# Designing a nanobody against a CdiI immunity protein domain

The nanobody covers a helical surface and its neighbouring loops on the target, a CdiI immunity protein domain-containing protein from Pseudomonadota. This surface mixes hydrophobic side chains with acidic and basic ones.

Target sequence: MNIALPDWYDELLEFECESKGCVLNLNVVINGEERVINFYDLTRFSQDVESELNENGYFNDENAVILLKVTKNNIMGYLYSLVS

Starting nanobody: QVQLVESGGGLVQPGRSLRLSCAASGYTISDYIVAWYRQAPGKQRELVASIYSDGRTRYADSVKGRFTISRDNGKNTVYLQMNSLKPEDTAVYYCNVPLMGYWGQGTQVTVSS

Structure prediction before any mutation:
Amino acid sequence: MNIALPDWYDELLEFECESKGCVLNLNVVINGEERVINFYDLTRFSQDVESELNENGYFNDENAVILLKVTKNNIMGYLYSLVS
Amino acid sequence: QVQLVESGGGLVQPGRSLRLSCAASGYTISDYIVAWYRQAPGKQRELVASIYSDGRTRYADSVKGRFTISRDNGKNTVYLQMNSLKPEDTAVYYCNVPLMGYWGQGTQVTVSS
Repeated sequence: MNIALPDWYDELLEFECESKGCVLNLNVVINGEERVINFYDLTRFSQDVESELNENGYFNDENAVILLKVTKNNIMGYLYSLVS
Repeated sequence: QVQLVESGGGLVQPGRSLRLSCAASGYTISDYIVAWYRQAPGKQRELVASIYSDGRTRYADSVKGRFTISRDNGKNTVYLQMNSLKPEDTAVYYCNVPLMGYWGQGTQVTVSS
């Protein structure tokens, strides 16, 4: 199993992910295949949905994944679930 | 429509200074980490400096003490002040908002006598 995150990840960036409740347009490589995923916590997802509904009248994000907290551990936990 | 535009690059002699700008439009970057990367021909892209939402900064060892990252949230812009430039600093410099996956097009910096 080969899962890769962008090399700009570190502890301080993880803090920003959790506090902002998102990592968007994240390119991951899973078993040699590139995937784009939008990770949210529930609070950020709800805010973005509401904003999009008010502005455009609809919301669609087919790459969305909702985590309890947007942390590296929770991101990796989800990604490993895809390969098991 | 989100756009990051780098500017301020150019050809300069060793020991001189340049100030790069990364102006954002279509999105407010004030509450997000913003990073400067550089890529020299035939080399991997490397992190140069980052500025976090709380104002903390981080630098690559090769530029520490010579480069300063800063931001002006009123102008939705992040800067990289590059002092005491060396030929080894020659590269295309990119700004990036990691949490959003946004990248600029890059600005060339060439340090040569």

Residues are numbered sequentially along each chain, not by an antibody scheme. Initially, the nanobody's first binding loop, CDR1, meets target Leu13, Glu16, Lys20 and Arg44. CDR2 reaches target Asp10, Leu12 and Glu16, while CDR3 stretches from target Trp8 across the helix to Leu24 and Asn25. Every structure here, like every gain, loss or tie, is computed rather than measured.

1. Serine in place of both Asp31 in CDR1 and Arg56 in CDR2 leaves the ranking about the same. Ser31 keeps the backbone hydrogen bond to target Lys20 and adds one from its side chain, while Ser56 gives up a glancing contact with target Leu12. Nanobody Gly101 also gains a backbone hydrogen bond with target Leu24. These changes bring no clear net benefit, and the starting design is retained.

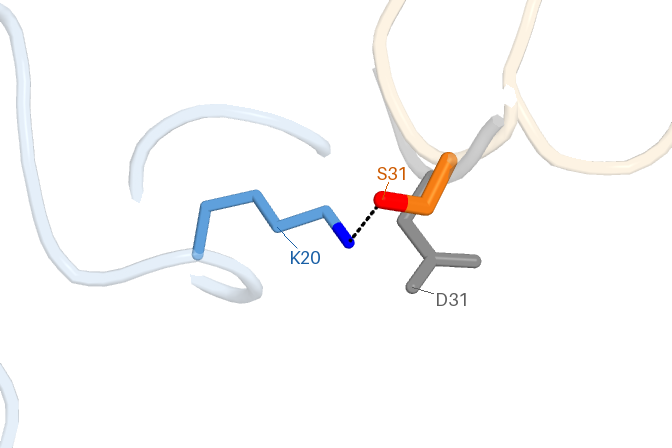
Serine in place of Asp31 beside target Lys20, with the old side chain gray, the new one orange and the target blue. These views use one predicted model apiece and draw its polar contacts as dashes; the discussion ignores those that don't recur across predictions.

2. With threonine in place of both Asp31 and Ile33 in CDR1, the design ranks higher than the start. Thr31 hydrogen bonds to target Lys20 through its side chain instead of its backbone. Thr33 preserves the packing against target Leu13 and the backbone bond to Glu16, and exchanges packing against that glutamate for a side-chain hydrogen bond. A hydroxyl plausibly suits this acidic neighbour, although nanobody Ser53 loses its own bonds to it. Both replacements are carried forward.

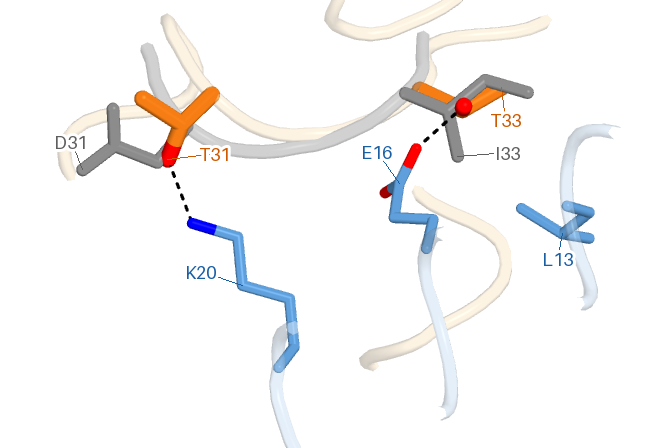
Threonine in place of Ile33 and Asp31, with target Leu13, Glu16 and Lys20.

3. Phenylalanine in place of Ser53 in CDR2, with valine in place of Leu99 in CDR3, is expected to enhance affinity. Where serine only grazes target Glu16, the ring lies against Leu12, Phe15 and Glu16, probably burying more hydrophobic surface. Val99 gives up target Leu13 and Cys17 and gains Cys22, keeping Glu16, Lys20 and the backbone bond with Leu24. The contributions cannot be separated, and both replacements join the best design so far.

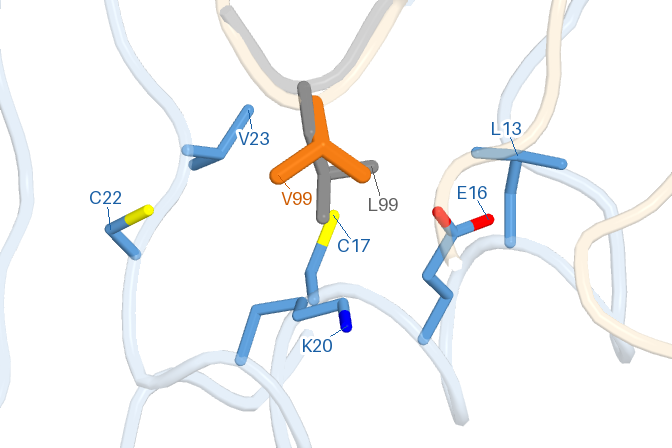
Valine in place of Leu99, among target Leu13, Glu16, Cys17, Lys20 and Cys22.

4. Lysine in place of Thr33 and tyrosine in place of Gly101 in CDR3 make the modelled interaction much weaker. In design 3, Thr33 sits against target Leu13 and Glu16, and Gly101 pairs its backbone with that of target Leu24. The new complex cannot be modelled reliably, so crowding by the larger side chains is only a possibility. Neither replacement is kept.

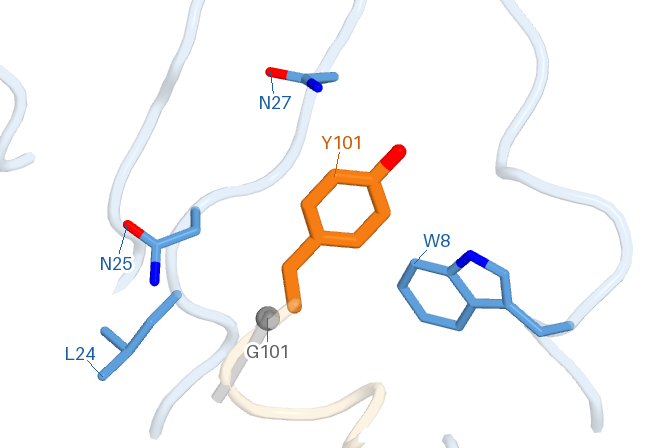
Tyrosine in place of Gly101, with target Trp8, Leu24, Asn25 and Asn27.

5. A design with alanine in place of Thr31 and aspartate in place of Pro98 in CDR3 ranks far lower than design 3. Its position on the target is uncertain. Alanine lacks the hydroxyl that bonds to target Lys20, and aspartate brings a charge to where proline rests against target Trp8 and Leu13. Either could be costly.

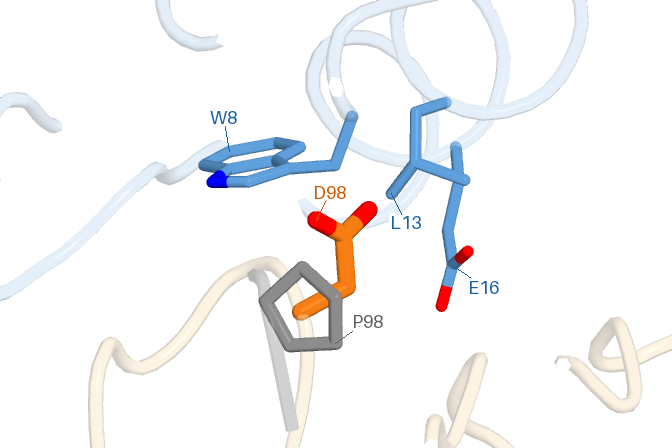
Aspartate in place of Pro98, laid onto the earlier design's pose near target Trp8, Leu13 and Glu16.

6. Isoleucine in place of Thr33 and serine in place of Phe53, both returns to starting residues, are expected to reduce affinity greatly. Ile33 still contacts target Leu13 and Glu16 but offers no side-chain hydrogen bond, and Ser53 leaves target Leu12 and Phe15 without the ring's cover. Nanobody Tyr52 loses some packing too. The result supports Thr33 and Phe53 as a pair, and both stay.

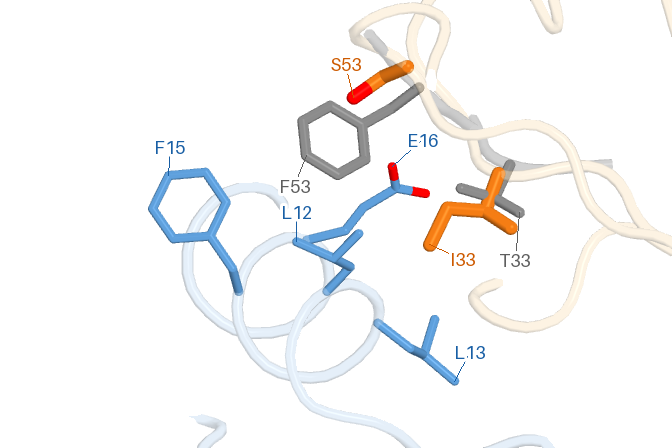
Isoleucine in place of Thr33 and serine in place of Phe53, with target Leu12, Leu13, Phe15 and Glu16.

7. With lysine in place of Tyr52 in CDR2 and leucine in place of Val99, the modelled interaction gets much weaker. Tyr52 hydrogen bonds to target Asp10 and lies against Asp10, Leu12 and Leu13, whereas lysine merely brushes Glu11. Nanobody Phe53 and Arg56 also lose packing, which suggests that the tyrosine helps seat CDR2. Leu99 reaches more of the target than valine does, but a wider reach need not mean a better fit. Design 3 stands.

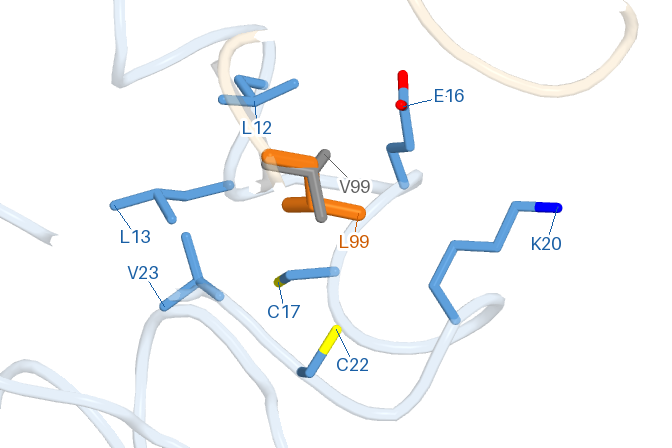
Leucine in place of Val99, among target Leu12, Glu16, Cys17, Lys20, Cys22 and Val23.

8. Histidine in place of Thr33, combined with serine in place of Met100 in CDR3, ranks far lower. No dependable binding geometry emerges, leaving only the old contacts as a guide. Histidine may be too bulky beside target Leu13 and Glu16, and serine is probably too short to reproduce methionine's packing against target Leu24. Both replacements are dropped.

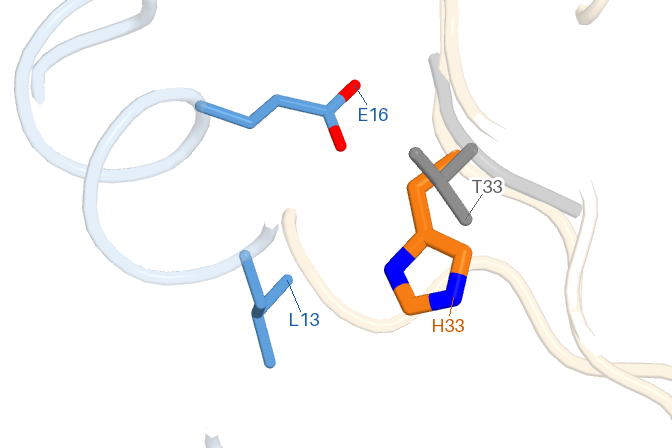
Histidine in place of Thr33, beside target Leu13 and Glu16.

9. Leucine in place of Arg56 and tyrosine in place of Val99 are expected to reduce affinity sharply. In design 3, which is retained, Arg56 leans on target Leu12 and Val99 fits among target Glu16, Lys20 and Cys22. A large ring might disturb the backbone pairing of position 99 with target Leu24, but the new model is too uncertain to show this.

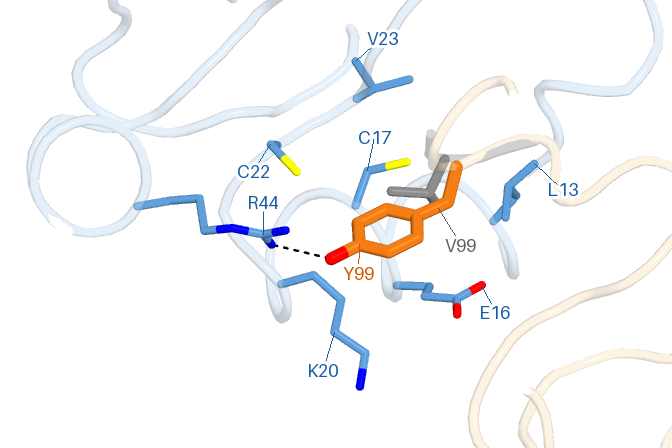
Tyrosine in place of Val99, with target residues including Glu16, Lys20, Cys22 and Arg44.

10. Tyrosine in place of Thr31 and aspartate in place of Tyr52 greatly weaken the modelled interaction. Tyr31 keeps only the backbone bond to target Lys20. Asp52 makes no lasting contact, perhaps because it is short and shares the charge of target Asp10. As in design 7, losing Tyr52 coincides with nanobody Phe53 losing its packing against target Leu12 and Phe15. The pair is discarded.

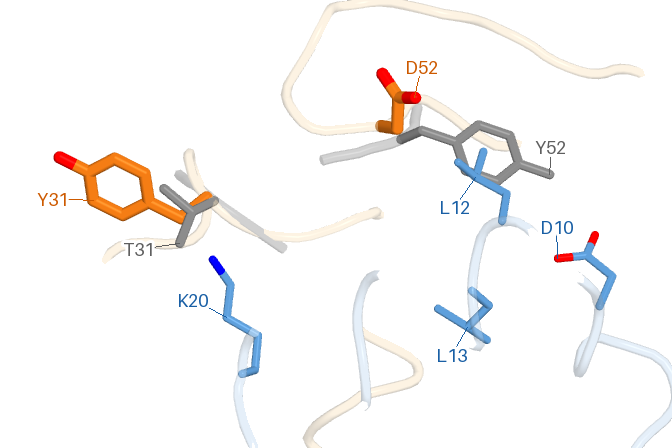
Aspartate in place of Tyr52 and tyrosine in place of Thr31, with target Asp10, Leu12, Leu13 and Lys20.

11. With leucine in place of both Thr33 and Val99, the design ranks far below design 3. Leu33 retains packing against target Leu13 and the backbone bond to Glu16, but loses the side-chain bond. Leu99 recovers its starting contacts, while nanobody Tyr52 and Phe53 lose packing against target Leu13 and Leu12, respectively. The longer side chains may shift how CDR2 meets the helix.

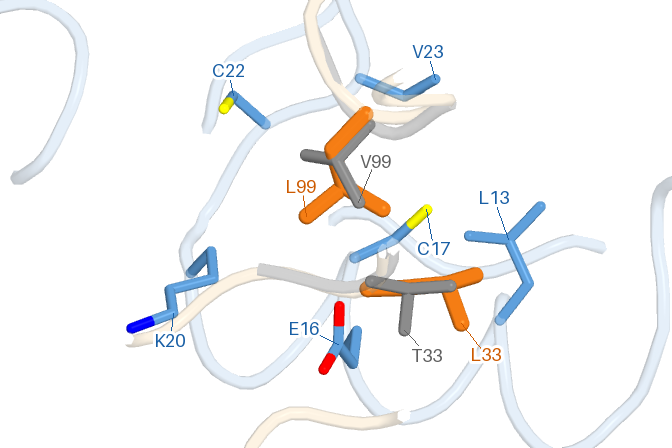
Leucine in place of Val99 and Thr33, with target Leu13, Glu16, Cys17, Lys20 and Cys22.

12. Aspartate in place of Phe53 and leucine in place of Pro98 are expected to reduce affinity by a large margin. Leu98 touches target Trp8 and Leu13, as proline does. Asp53, however, holds none of the ring's contacts, and nanobody Thr33 and Tyr52 lose packing against target Leu13. A carboxylate seems poorly matched to target Leu12, Phe15 and acidic Glu16, although Leu98 may share responsibility. Neither is kept.

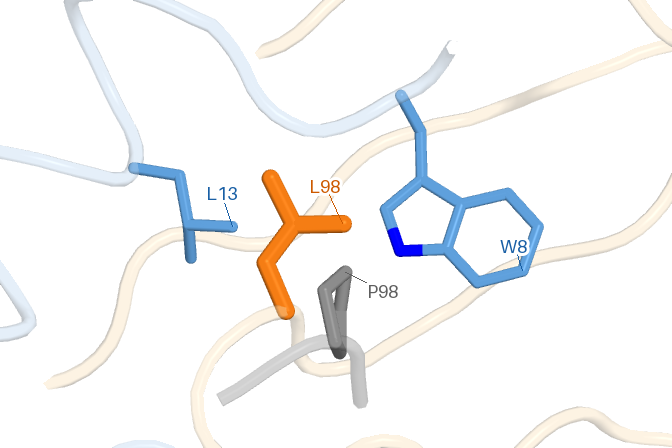
Leucine in place of Pro98, beside target Trp8 and Leu13.

13. Leucine in place of Gly101 and aspartate in place of Tyr102, both in CDR3, give a design that ranks far lower. It cannot be placed on the target with confidence. Since Tyr102 has no stable contact to lose, disruption of the backbone bond between Gly101 and target Leu24 is a reasonable guess, though the added charge could also matter. Design 3 remains the best design so far.

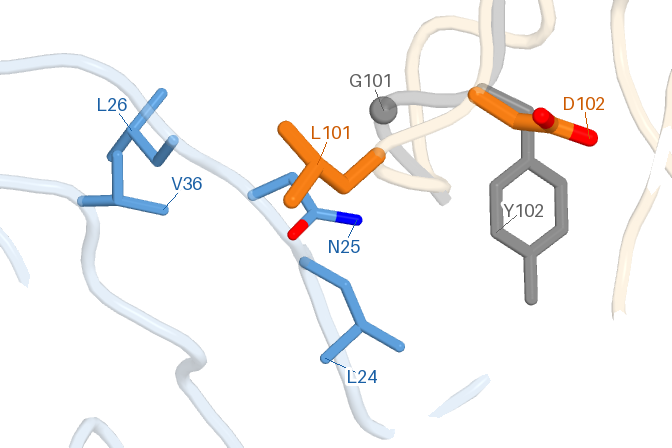
Leucine in place of Gly101 and aspartate in place of Tyr102, laid onto the earlier design's pose near target Leu24, Asn25, Leu26 and Val36.

14. With glycine in place of Thr31 and arginine in place of Tyr32 in CDR1, the modelled interaction becomes far weaker. Gly31 loses the hydrogen bonds to target Lys20 and only skims the surface. Arg32 lies against that lysine as tyrosine does, but brings a positive charge close to it. Lost bonding and repulsion are both plausible causes, and the replacements are dropped.

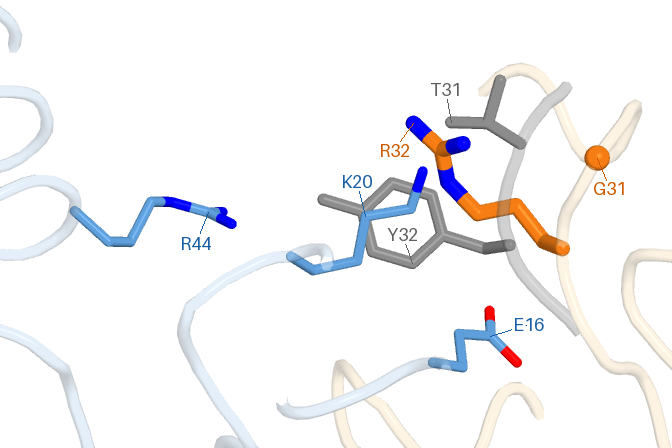
Arginine in place of Tyr32 and glycine in place of Thr31, with target Glu16, Lys20 and Arg44.

15. Lysine in place of Arg58 in CDR2 and serine in place of Tyr102 are expected to enhance affinity over design 3. Arg58, which forms a salt bridge with target Asp10 at the start, hardly reaches it in design 3. Lys58 makes no persistent contact, nor does either residue at position 102. The contacts do not explain the gain, but this becomes the best design so far.

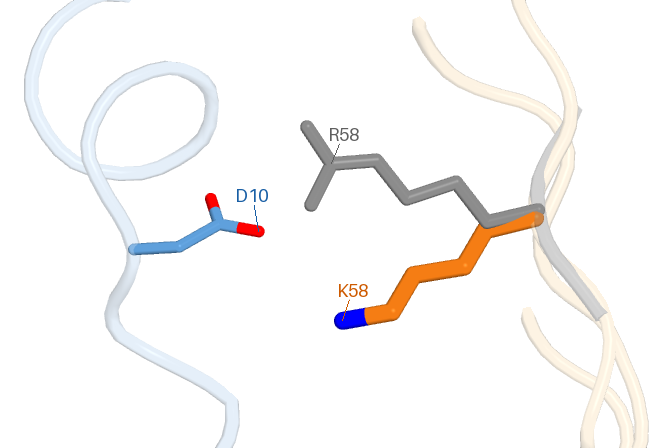
Lysine in place of Arg58, with target Asp10.

16. A design with leucine in place of Pro98 and serine in place of Gly101 ranks far lower than design 15. Leu98 again preserves contact with target Trp8 and Leu13, while Ser101 rests against target Asn25 and loses the backbone bond with Leu24. Proline restricts a backbone and glycine permits unusual angles, so either replacement may reshape CDR3. Neither is carried forward.

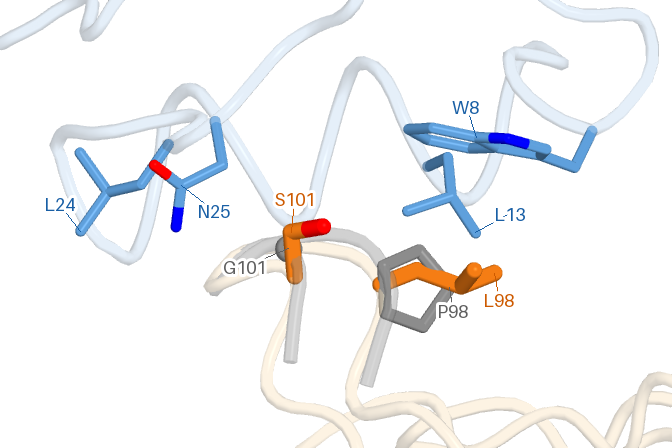
Leucine in place of Pro98 and serine in place of Gly101, with target Trp8, Leu13, Leu24 and Asn25.

Design 15 is the best overall. It carries Thr31, Thr33, Phe53, Lys58, Val99 and Ser102, ranks far higher than the start, and has a confidently predicted interface.

Final nanobody: QVQLVESGGGLVQPGRSLRLSCAASGYTISTYTVAWYRQAPGKQRELVASIYFDGRTKYADSVKGRFTISRDNGKNTVYLQMNSLKPEDTAVYYCNVPVMGSWGQGTQVTVSS

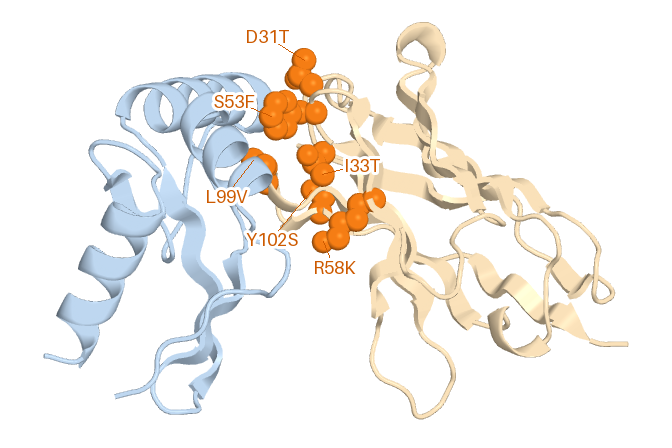
The final complex, with the target pale blue, the nanobody pale orange and the side chains that differ from the start as orange spheres.

Because the replacements come in pairs, the preferences of single positions are inferences. In CDR1, the predictions favor small hydroxyl-bearing residues, Thr31 and Thr33, that hydrogen bond to target Lys20 and Glu16, with uncharged Tyr32 against the lysine. In CDR2 they favor aromatic rings: Tyr52 over target Asp10, Leu12 and Leu13, and Phe53 over target Leu12, Phe15 and Glu16, supported by nanobody Arg56. In CDR3 they favor Pro98 against target Trp8 and Leu13, followed by compact Val99, hydrophobic Met100 and Gly101, whose backbones bond to target Leu24 or Asn25. Nanobody Lys58 and Ser102 are favored together without steady contact.

The predictions disfavor designs with larger side chains at nanobody positions 33, 99 or 101, charged residues in place of the CDR2 rings, loss of Pro98, or a positive charge beside target Lys20. Overall, they favor aromatic cover for the hydrophobic part of the helix, hydroxyls for its charged residues, and a CDR3 that pairs closely with the adjoining backbone.